# Mutating a nanobody against a Paenibacillus phage tail protein

The target is a phage tail protein from Paenibacillus, possibly just one domain of it.

Target sequence: MSNSLGGLREARANLRRLESTIPRAVNAAINRAGQMVKTEATRQVRETYTVKAKSVNEQIQIRRSSPSTLSLRLSSKGGNLPLIRFKTSPSKPPAKQPRVLKAEVKKGVRKPIKGAFVTQVGGHVGVLKRVGRARLPIKELYGPAVPVMLDNEEIRDKLEQVARRSLEDRLEHEMRRLTGGST

Starting nanobody: QVQLVESGGGSVQPGESLRLSCQASGRISSLYSMAWYRQAPGKQRELVARIYSGGATSYGDSAWGRFTISRDNTRNTVYLQMTSLNVEDTAVYYCNGQIGIILSGPDSDEYWGRGTQVTVSS

Structure prediction before any mutation:
Amino acid sequence: MSNSLGGLREARANLRRLESTIPRAVNAAINRAGQMVKTEATRQVRETYTVKAKSVNEQIQIRRSSPSTLSLRLSSKGGNLPLIRFKTSPSKPPAKQPRVLKAEVKKGVRKPIKGAFVTQVGGHVGVLKRVGRARLPIKELYGPAVPVMLDNEEIRDKLEQVARRSLEDRLEHEMRRLTGGST
Amino acid sequence: QVQLVESGGGSVQPGESLRLSCQASGRISSLYSMAWYRQAPGKQRELVARIYSGGATSYGDSAWGRFTISRDNTRNTVYLQMTSLNVEDTAVYYCNGQIGIILSGPDSDEYWGRGTQVTVSS
């Protein structure tokens, strides 16, 4: 048997190994960077808004990458959040309702809401307000949805920056691993 | 690739109403948002209204209280109902779609229609 035939067979096996390994490494880097971007998105929203982290996380979705797609989409889907999910005074049903409820949807912007009160409604605590001068009907008050809060050019720029940096770092790590950093 | 086609533009008198439509070639429920923008002669393009996949909406300052964005997922169509039109609303109105915050991938994250003219004159 010729050494040239054995060497060719070995070279083909190495090429096939690289052909499948590089997409997996790129895929792992993409998914890792995507998770870091989701964490940063929640942090960025909460730097401007008083919304609870759980409420933000519930409305951010990731479509994960696979080795065959090598793409990841971070998006946000959800309706307007009940006002109670933001900073309110009071934040729980009080023994005495204050004359005026105050809400802080954006950090540092505290606004009075005349006629609003905090009570338990249908198994949850909510901020309610009478529609007219009568005792009924009442309605629950809402703040913005996460997709609205995320739709900010400054946040988008930061997320793109984090995504790029995280992907570069993860790709470098994966390439070092694949090229045998065991020397 | 998403194709967006606007319709419903035209000429109207002040105080009248118009409804614009934007038909998408793909499923609009898979988009992060769809929006209406407008550009008047000599001005920069500005947001009129946006609707997100979960149903939340936001409006530009010029549209607040007079315009309503809505959608029909079964028809893959987004609407802009415009009421109490005035001459300052004269512009080309563009449909916009955003797929999401795309970390990596071959597709564009934003799509634009060709626009539809709205003219308000007495």
């Amino acid at each position: 048997m010729s050494n040239s035939l054995g060497g060719l067979r070995e070279a083909r096996a190495n090429l096939r190994r690289l052909e499948s390994t590089i997409p997996r490494a790129v895929n792992a880097a993409i998914n890792r960077a995507g998770q870091m971007v989701k964490t940063e998105a929640t942090r960025q929203v909460r730097e401007t808004y008083t919304v609870k982290a759980k409420s933000v996380n519930e409305q951010i979705q990731i479509r994960r990458s696979s080795p065959s797609t090598l793409s990841l989409r971070l998006s946000s889907k959800g309706g307007n959040l009940p006002l109670i999910r933001f900073k309110t005074s009071p934040s729980k049903p009080p023994a005495k309702q204050p004359r005026v409820l105050k809400a802080e949807v954006k950090k540092g912007v505290r606004k009075p809401i005349k006629g609003a009160f905090v009570t338990q409604v249908g198994g949850h605590v909510g901020v309610l307000k009478r529609v007219g001068r009568a005792r009924l009907p009442i309605k629950e008050l809402y703040g913005p949805a996460v997709p609205v809060m995320l739709d900010n050019e400054e946040i988008r720029d930061k997320l793109e920056q984090v995504a790029r940096r995280s992907l570069e770092d993860r790709l470098e790590h994966e390439m070092r691993r694949l090229t045998g950093g065991s020397t | 690739q998403v194709q967006l086609v606007e319709s419903g533009g035209g000429s109207v008198q002040p105080g009248e109403s118009l409804r614009l439509s934007c038909q998408a070639s793909g499923r609009i429920s898979s988009l992060y948002s769809m929006a209406w923008y407008r550009q008047a002669p000599g001005k920069q393009r500005e947001l009129v209204a946006r609707i997100y996949s979960g149903g939340a909406t936001s409006y530009g300052d010029s549209a607040w209280g007079r315009f309503t964005i809505s959608r029909d997922n079964t028809r893959n169509t987004v609407y802009l109902q415009m009421t109490s039109l005035n001459v300052e609303d004269t512009a080309v109105y563009y449909c916009n779609g955003q797929i999401g915050i795309i970390l990596s991938g071959p597709d564009s994250d934003e799509y634009w229609g060709r626009g539809t003219q709205v003219t308000v004159s007495s």

The site centers on the target's strand from Leu72 to Ser76. Helices contribute a hydrophobic patch around Ile30, Val37, Ala163 and Leu167, while Lys77, Pro147 and Asp151 offer further contacts. Numbering runs sequentially along each chain, without an antibody scheme.

All structures and outcomes here are computed predictions, untested by experiment. Each candidate mutates the parent sequence, meaning the best design so far, and is compared with it. Mutations are always in the binder.

## Gly105Tyr

Q: Gly105 in CDR3 only grazes the target's Leu70 and Ser71. With Gly105Tyr, is predicted binding tightened or loosened?

A: Loosened, by the look of it. The candidate has no reliable placement on the target, perhaps because a rigid ring is hard to accommodate here.

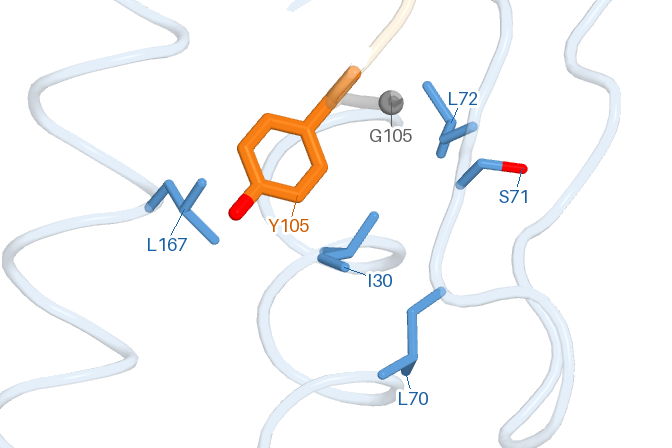
Gly105Tyr near the target's Leu70 and Ser71, with the old side chain gray, the new one orange and target residues blue. Each close-up shows one of several predicted models, with close polar atoms joined by dashes; the text counts only contacts that most of the models share.

## Ile101Val

Q: Ile101 in CDR3 rests against the target's Leu74, and their backbones hydrogen-bond. Does Ile101Val disrupt the modelled association?

A: Yes, severely, and no dependable pose emerges. Valine can make the same backbone bond, so the missing carbon may matter for hydrophobic packing.

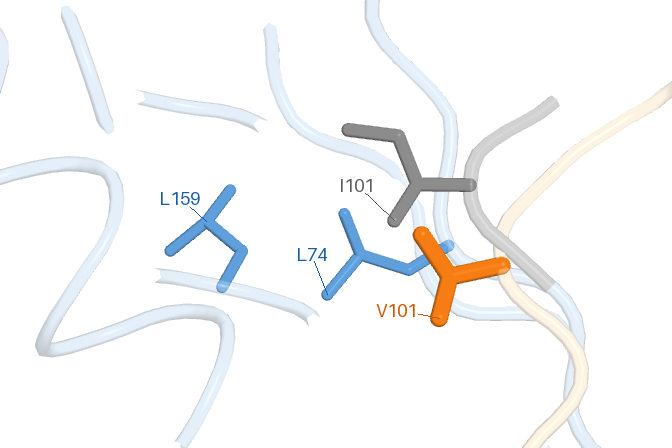
Ile101Val with the target's Leu74 and Leu159.

## Tyr32Thr

Q: Tyr32 in CDR1 touches the target's Ser76 and Pro147, hydrogen-bonding to the proline's backbone. Is predicted binding enhanced by Tyr32Thr?

A: No, it is greatly diminished, and the placement becomes uncertain. Threonine keeps a hydroxyl but is probably too short to reach the target.

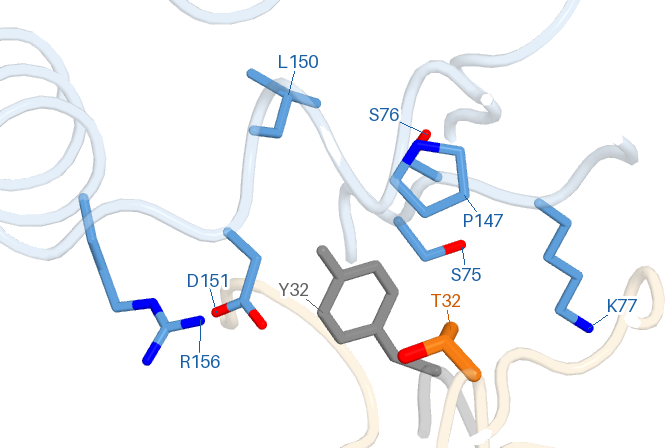
Tyr32Thr with the target's Ser76, Lys77 and Pro147.

## Leu103Trp

Q: Leu103 in CDR3 nestles among the target's Ala33, Leu72 and Ala163, pairing backbones with Leu72. Is predicted binding lost with Leu103Trp?

A: Yes, it declines steeply, leaving no trustworthy pose. Tryptophan's double ring is likely too large for this space.

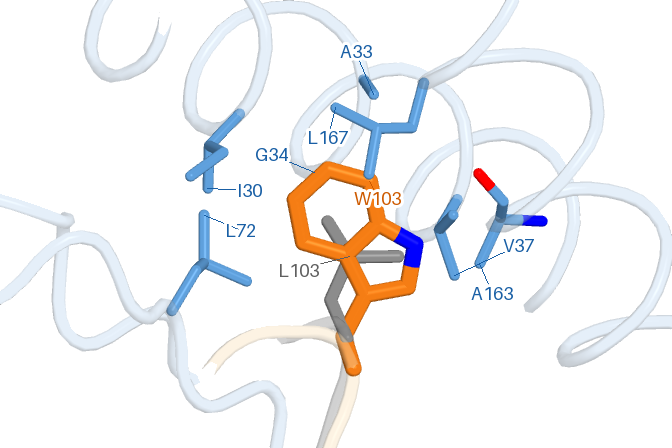
Leu103Trp with the target's Ala33, Val37, Leu72 and Ala163.

## Ser53Glu

Q: Ser53 in CDR2 lies against the target's Lys77. Does Ser53Glu raise predicted binding?

A: It doesn't; binding is about flat. Glu53 forms a salt bridge with Lys77, and the binder's Tyr32 picks up the target's Ser75. Exposed charge pairs often barely repay the cost of shedding water, which may apply here.

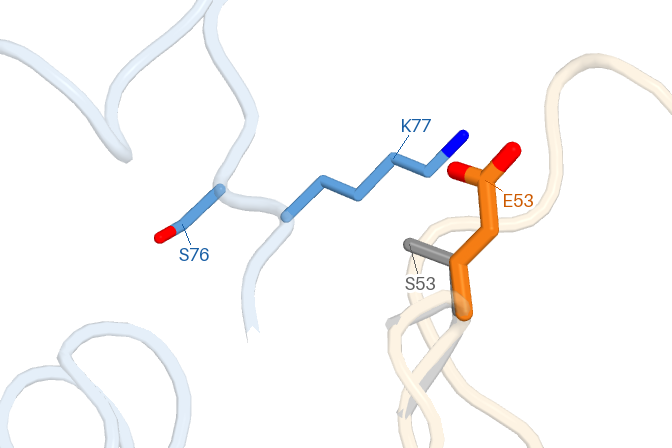
Ser53Glu beside the target's Ser76 and Lys77.

## Gly54Arg

Q: Gly54 in CDR2 skims the target's Lys77, Gly78 and Gly79. With Gly54Arg, is modelled binding tightened or loosened?

A: Loosened a great deal, with no credible pose. The loops may sit too close to admit a large side chain.

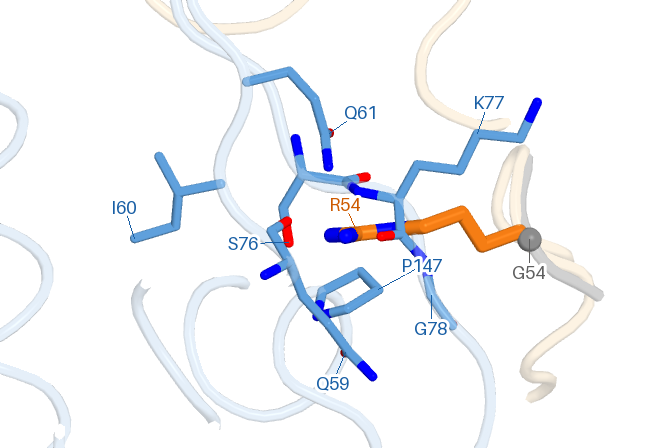
The Gly54Arg variant laid onto the parent's pose, near the target's Lys77 and Gly78.

## Thr57Ala

Q: Thr57 in CDR2 makes no lasting contact with the target. Does Thr57Ala disrupt the predicted association?

A: Yes, association is weakened and the pose becomes unreliable. The contacts don't explain this, though threonine might support the shape of CDR2.

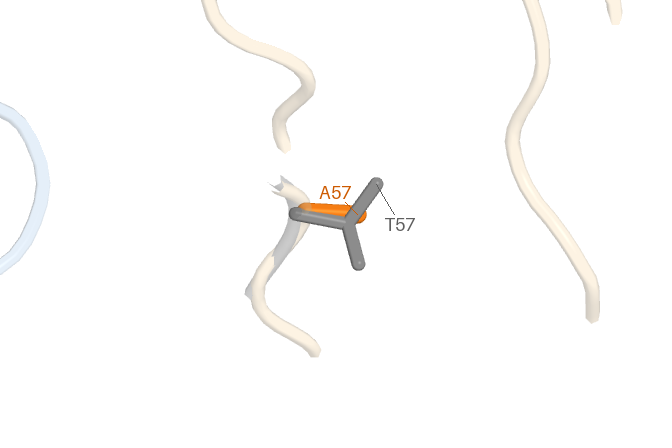
The Thr57Ala variant laid onto the parent's pose, with no target residue close enough to draw.

## Gly105Leu

Q: Gly105, again, only brushes the target's Leu70 and Ser71. Is computed binding enhanced by Gly105Leu?

A: No, it is essentially unaltered, although the pose shifts. Leu105 meets the target's Ile30 and Leu167 and pairs backbones with Leu72. The binder's Ile102 gains contact with Ile60 and Ser75 and takes over Ile101's backbone bond to Leu74.

Meanwhile, the binder's Tyr32 loses its bond to Pro147, and Ser53 leaves Lys77. The gains and losses seem to cancel.

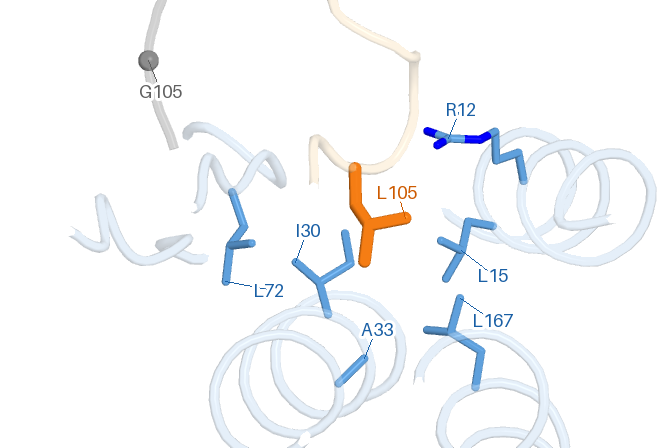
Gly105Leu with the old binder laid onto the new pose, near the target's Ile30, Leu72 and Leu167.

## Ile99Ser

Q: Ile99 in CDR3 leans on the target's Arg73. Is modelled binding lost with Ile99Ser?

A: Yes, it falls sharply, and no convincing pose remains. Arginine's long stem offers a nonpolar surface that small, polar serine probably cannot cover.

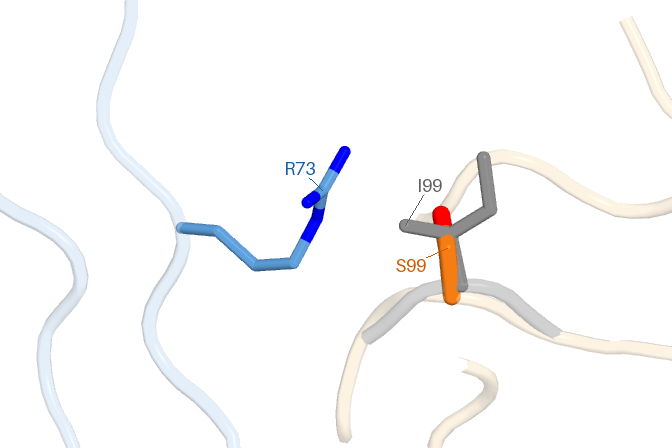
The Ile99Ser variant laid onto the parent's pose, beside the target's Arg73.

## Gly54Asp

Q: Gly54 lightly touches the target's loop from Lys77 to Gly79. Does Gly54Asp raise predicted binding?

A: It doesn't; it lowers it drastically, with no settled placement. Since both charges fare badly, the likelier problem is limited room or a turn that needs glycine's flexibility.

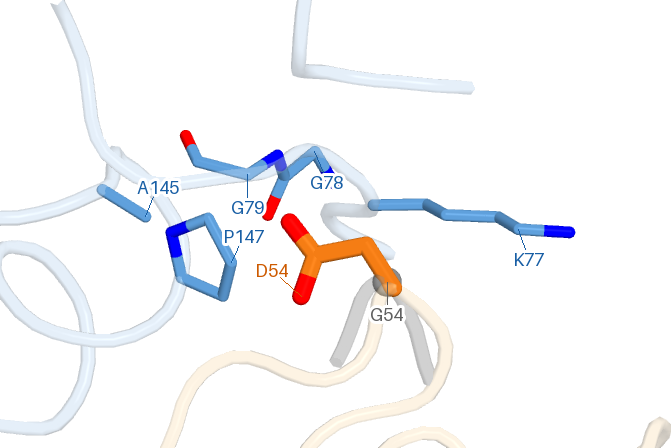
The Gly54Asp variant laid onto the parent's pose, near the target's Lys77, Gly78 and Gly79.

## Arg50Tyr

Q: Arg50 in CDR2 forms a salt bridge with the target's Asp151. With Arg50Tyr, is predicted binding tightened or loosened?

A: Greatly loosened, it seems, and the pose is in doubt. Neutral tyrosine cannot replace the charge pair, which may help anchor CDR2.

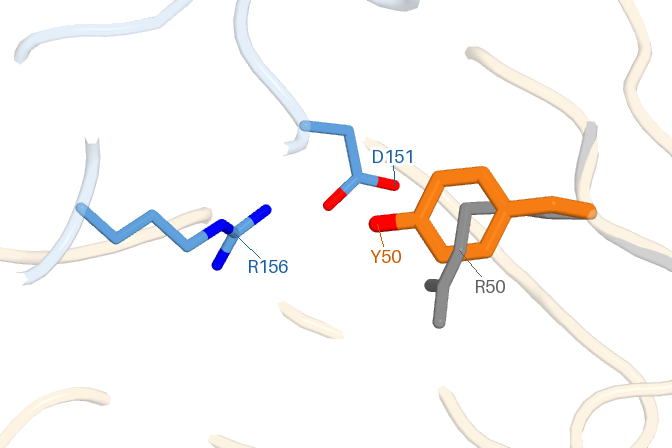
The Arg50Tyr variant laid onto the parent's pose, with the target's Asp151 and Arg156.

## Tyr32Gln

Q: Tyr32 contacts the target's Ser76 and Pro147 and bonds to the latter's backbone. Does Tyr32Gln disrupt the modelled association?

A: No, association is promoted, and this candidate becomes the parent sequence. Gln32 lies against the target's Ser75 and Lys77 and hydrogen-bonds to the backbone of Ser76. Its amide apparently has the reach that threonine lacks, so the ring is dispensable.

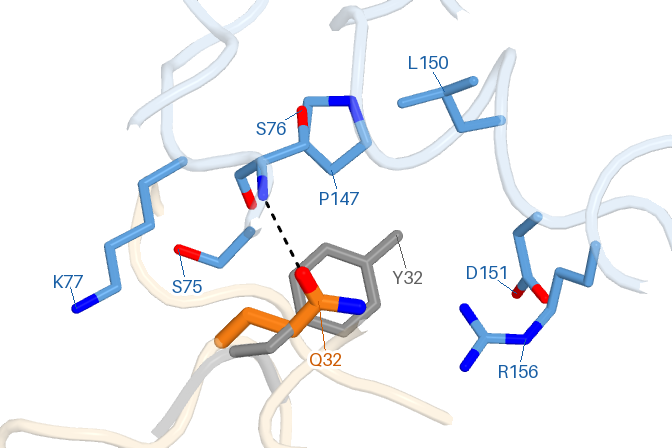
Tyr32Gln with the target's Ser75, Ser76, Lys77 and Pro147.

## Ser104Phe

Q: Ser104 in CDR3 now touches the target's Ile30, bonds to Leu70's backbone and uses its own backbone to bond with Ser71. Is predicted binding enhanced by Ser104Phe?

A: Yes, enhanced, and the mutation joins Tyr32Gln in the parent sequence. Phe104 spreads across the target's Ile30, Ala33, Leu72, Ala163 and Leu167, pairing backbones with Leu72. Burying this hydrophobic patch plausibly outweighs serine's hydrogen bonds.

Elsewhere, the binder's Ser30 gains a backbone bond to Lys77 and Leu103 reaches Val37, while Gln32 releases Ser75 and Lys77, and Ile101 loses contact with Leu159.

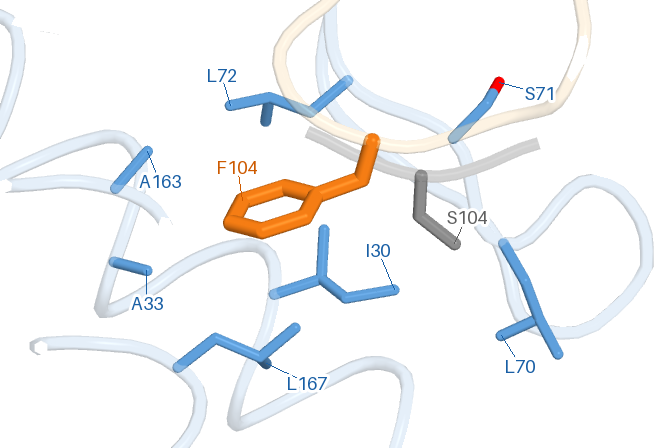
Ser104Phe with the target's Ile30, Ala33, Leu72, Ala163 and Leu167.

## Gly54Asn

Q: In this parent, Gly54 just grazes the target's Gly78 and Gly79. Is computed binding lost with Gly54Asn?

A: Yes, it declines heavily. Asn54 contacts both glycines and hydrogen-bonds to Gly78's backbone, but the binder's Ser30 loses its bond to Lys77 and Phe104 loses side-chain contact with Leu72. Even a neutral side chain here seems to unsettle the wider interface.

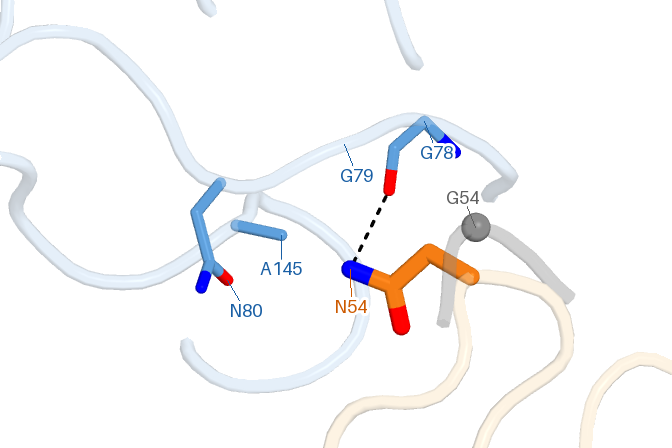
Gly54Asn against the target's Gly78, Gly79 and Asn80.

## Phe104Tyr

Q: Phe104 covers the target's Ile30, Ala33, Leu72, Ala163 and Leu167. Does Phe104Tyr raise predicted binding?

A: It doesn't; it lowers it. Tyr104 keeps those contacts and adds a hydrogen bond to Ala163's backbone. The binder's Ile99 gains a backbone bond to Arg73, but Ser30 loses its bond to Lys77 and Tyr52 eases away from Asp151. Burying a hydroxyl in this oily patch may cost more than it returns.

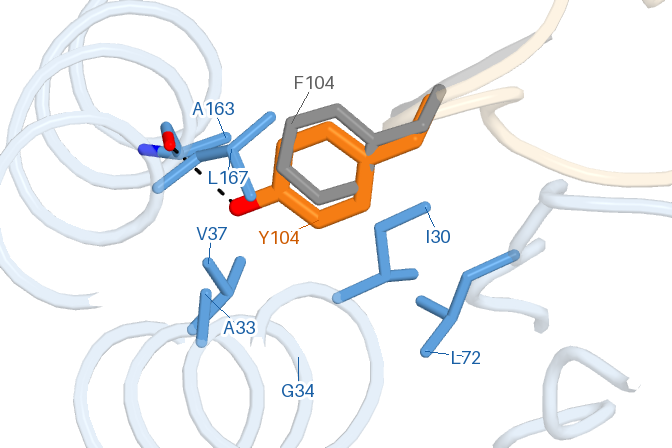
Phe104Tyr with the target's Ile30, Ala33, Ala163 and Leu167.

## Leu103Phe

Q: Leu103 now sits against the target's Val37, Leu72 and Ala163. With Leu103Phe, is modelled binding tightened or loosened?

A: Tightened, by the look of it, making this the new parent sequence. Phe103 keeps those contacts and the backbone bond to Leu72, and extends to the target's Leu159 and Glu160. Its neighbor Phe104 gives up both its contact and its backbone bond with Leu72. A single ring seems to fill space that tryptophan overfills, though tryptophan was tried in an earlier parent.

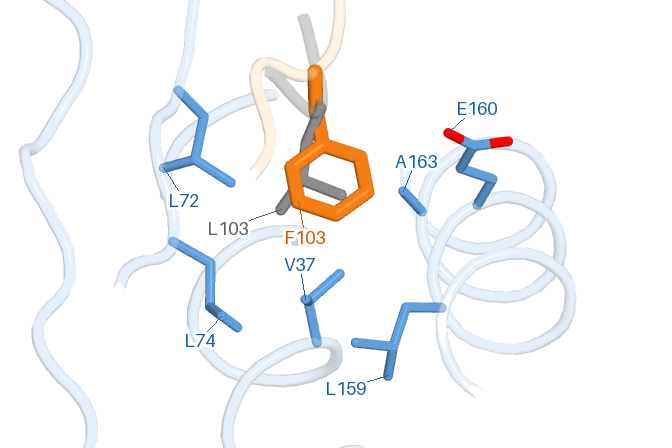
Leu103Phe with the target's Val37, Leu72, Leu159, Glu160 and Ala163.

## Ile102Leu

Q: Ile102 in CDR3 rests on the target's Arg73. Does Ile102Leu disrupt the predicted association?

A: Yes, association is weakened. Leu102 only brushes the target's Ser71, Leu72 and Arg73, and the binder's Ser29 loses a backbone bond to Lys77. Isoleucine branches nearer the backbone, which favors extended strands and may better suit this stretch.

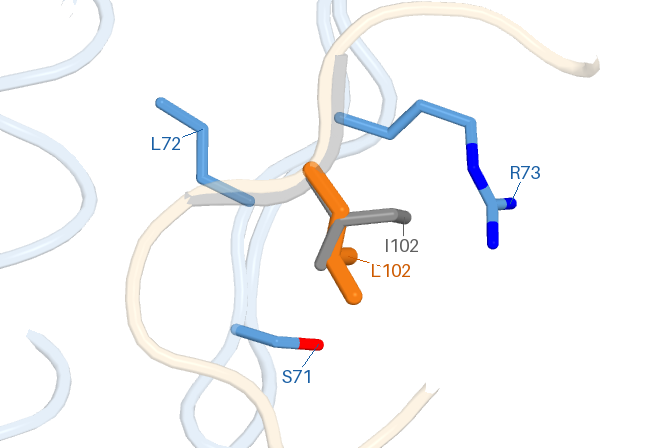
Ile102Leu beside the target's Ser71, Leu72 and Arg73.

## Ser29Asp

Q: Ser29 in CDR1 hydrogen-bonds through its backbone to the target's Lys77. Is predicted binding enhanced by Ser29Asp?

A: No, it is essentially unaltered, so the parent sequence stays. Asp29 makes the same backbone bond, suggesting that the side chain matters little.

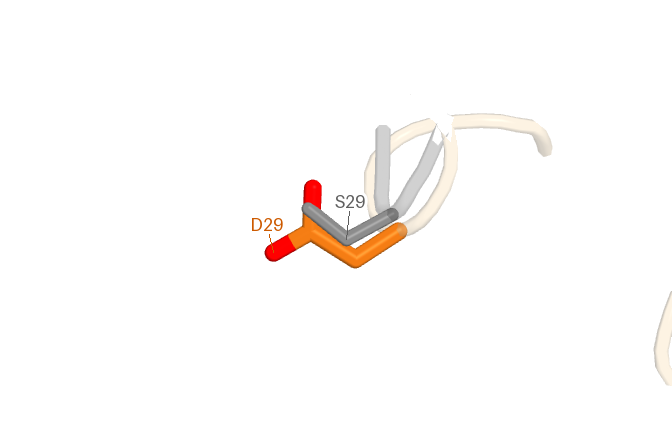
Ser29Asp, with no target residue close enough to draw.

## What this target wants from a binder

The best design carries Tyr32Gln + Leu103Phe + Ser104Phe. It has a confidently modelled interface and is predicted to bind far better than the starting nanobody.

Final sequence: QVQLVESGGGSVQPGESLRLSCQASGRISSLQSMAWYRQAPGKQRELVARIYSGGATSYGDSAWGRFTISRDNTRNTVYLQMTSLNVEDTAVYYCNGQIGIIFFGPDSDEYWGRGTQVTVSS

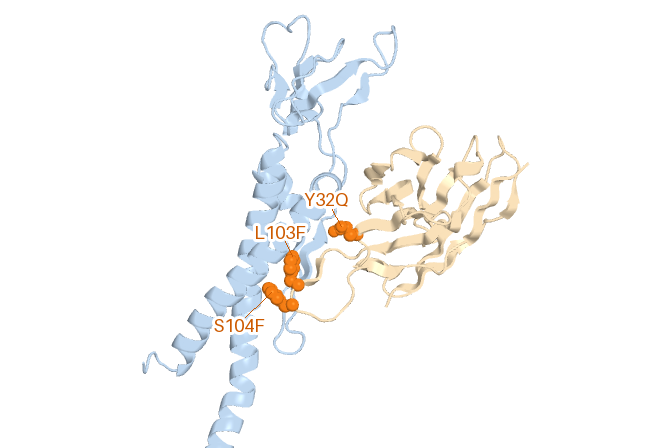
The whole final complex, with the target pale blue, the binder pale orange and the side chains that differ from the start as orange spheres.

The predictions favor a hydrophobic CDR3 running along the target's strand, with the binder's Ile101 and Phe103 pairing backbones with Leu74 and Leu72. Phenylalanines at 103 and 104 cover the helical patch formed by the target's Ile30, Ala33, Val37, Leu159, Ala163 and Leu167. Isoleucine is preferred at 101, and at 99 and 102, which both rest on the target's Arg73.

Around that core, they favor polar partners with enough reach. The binder's Gln32 bonds to the backbone of the target's Ser76, while Arg50 and Tyr52 engage Asp151. The binder's Asp109 also pairs with the target's Arg156, although that position goes untested.

The predictions disfavor replacing Gly54, Arg50 or Thr57, shortening Ile99 or Ile101, and placing threonine at 32, leucine at 102, tryptophan at 103, or tyrosine at 104 or 105. An acidic residue at 29 or 53 makes little difference, and an extra hydrogen bond or salt bridge does not by itself improve predicted binding.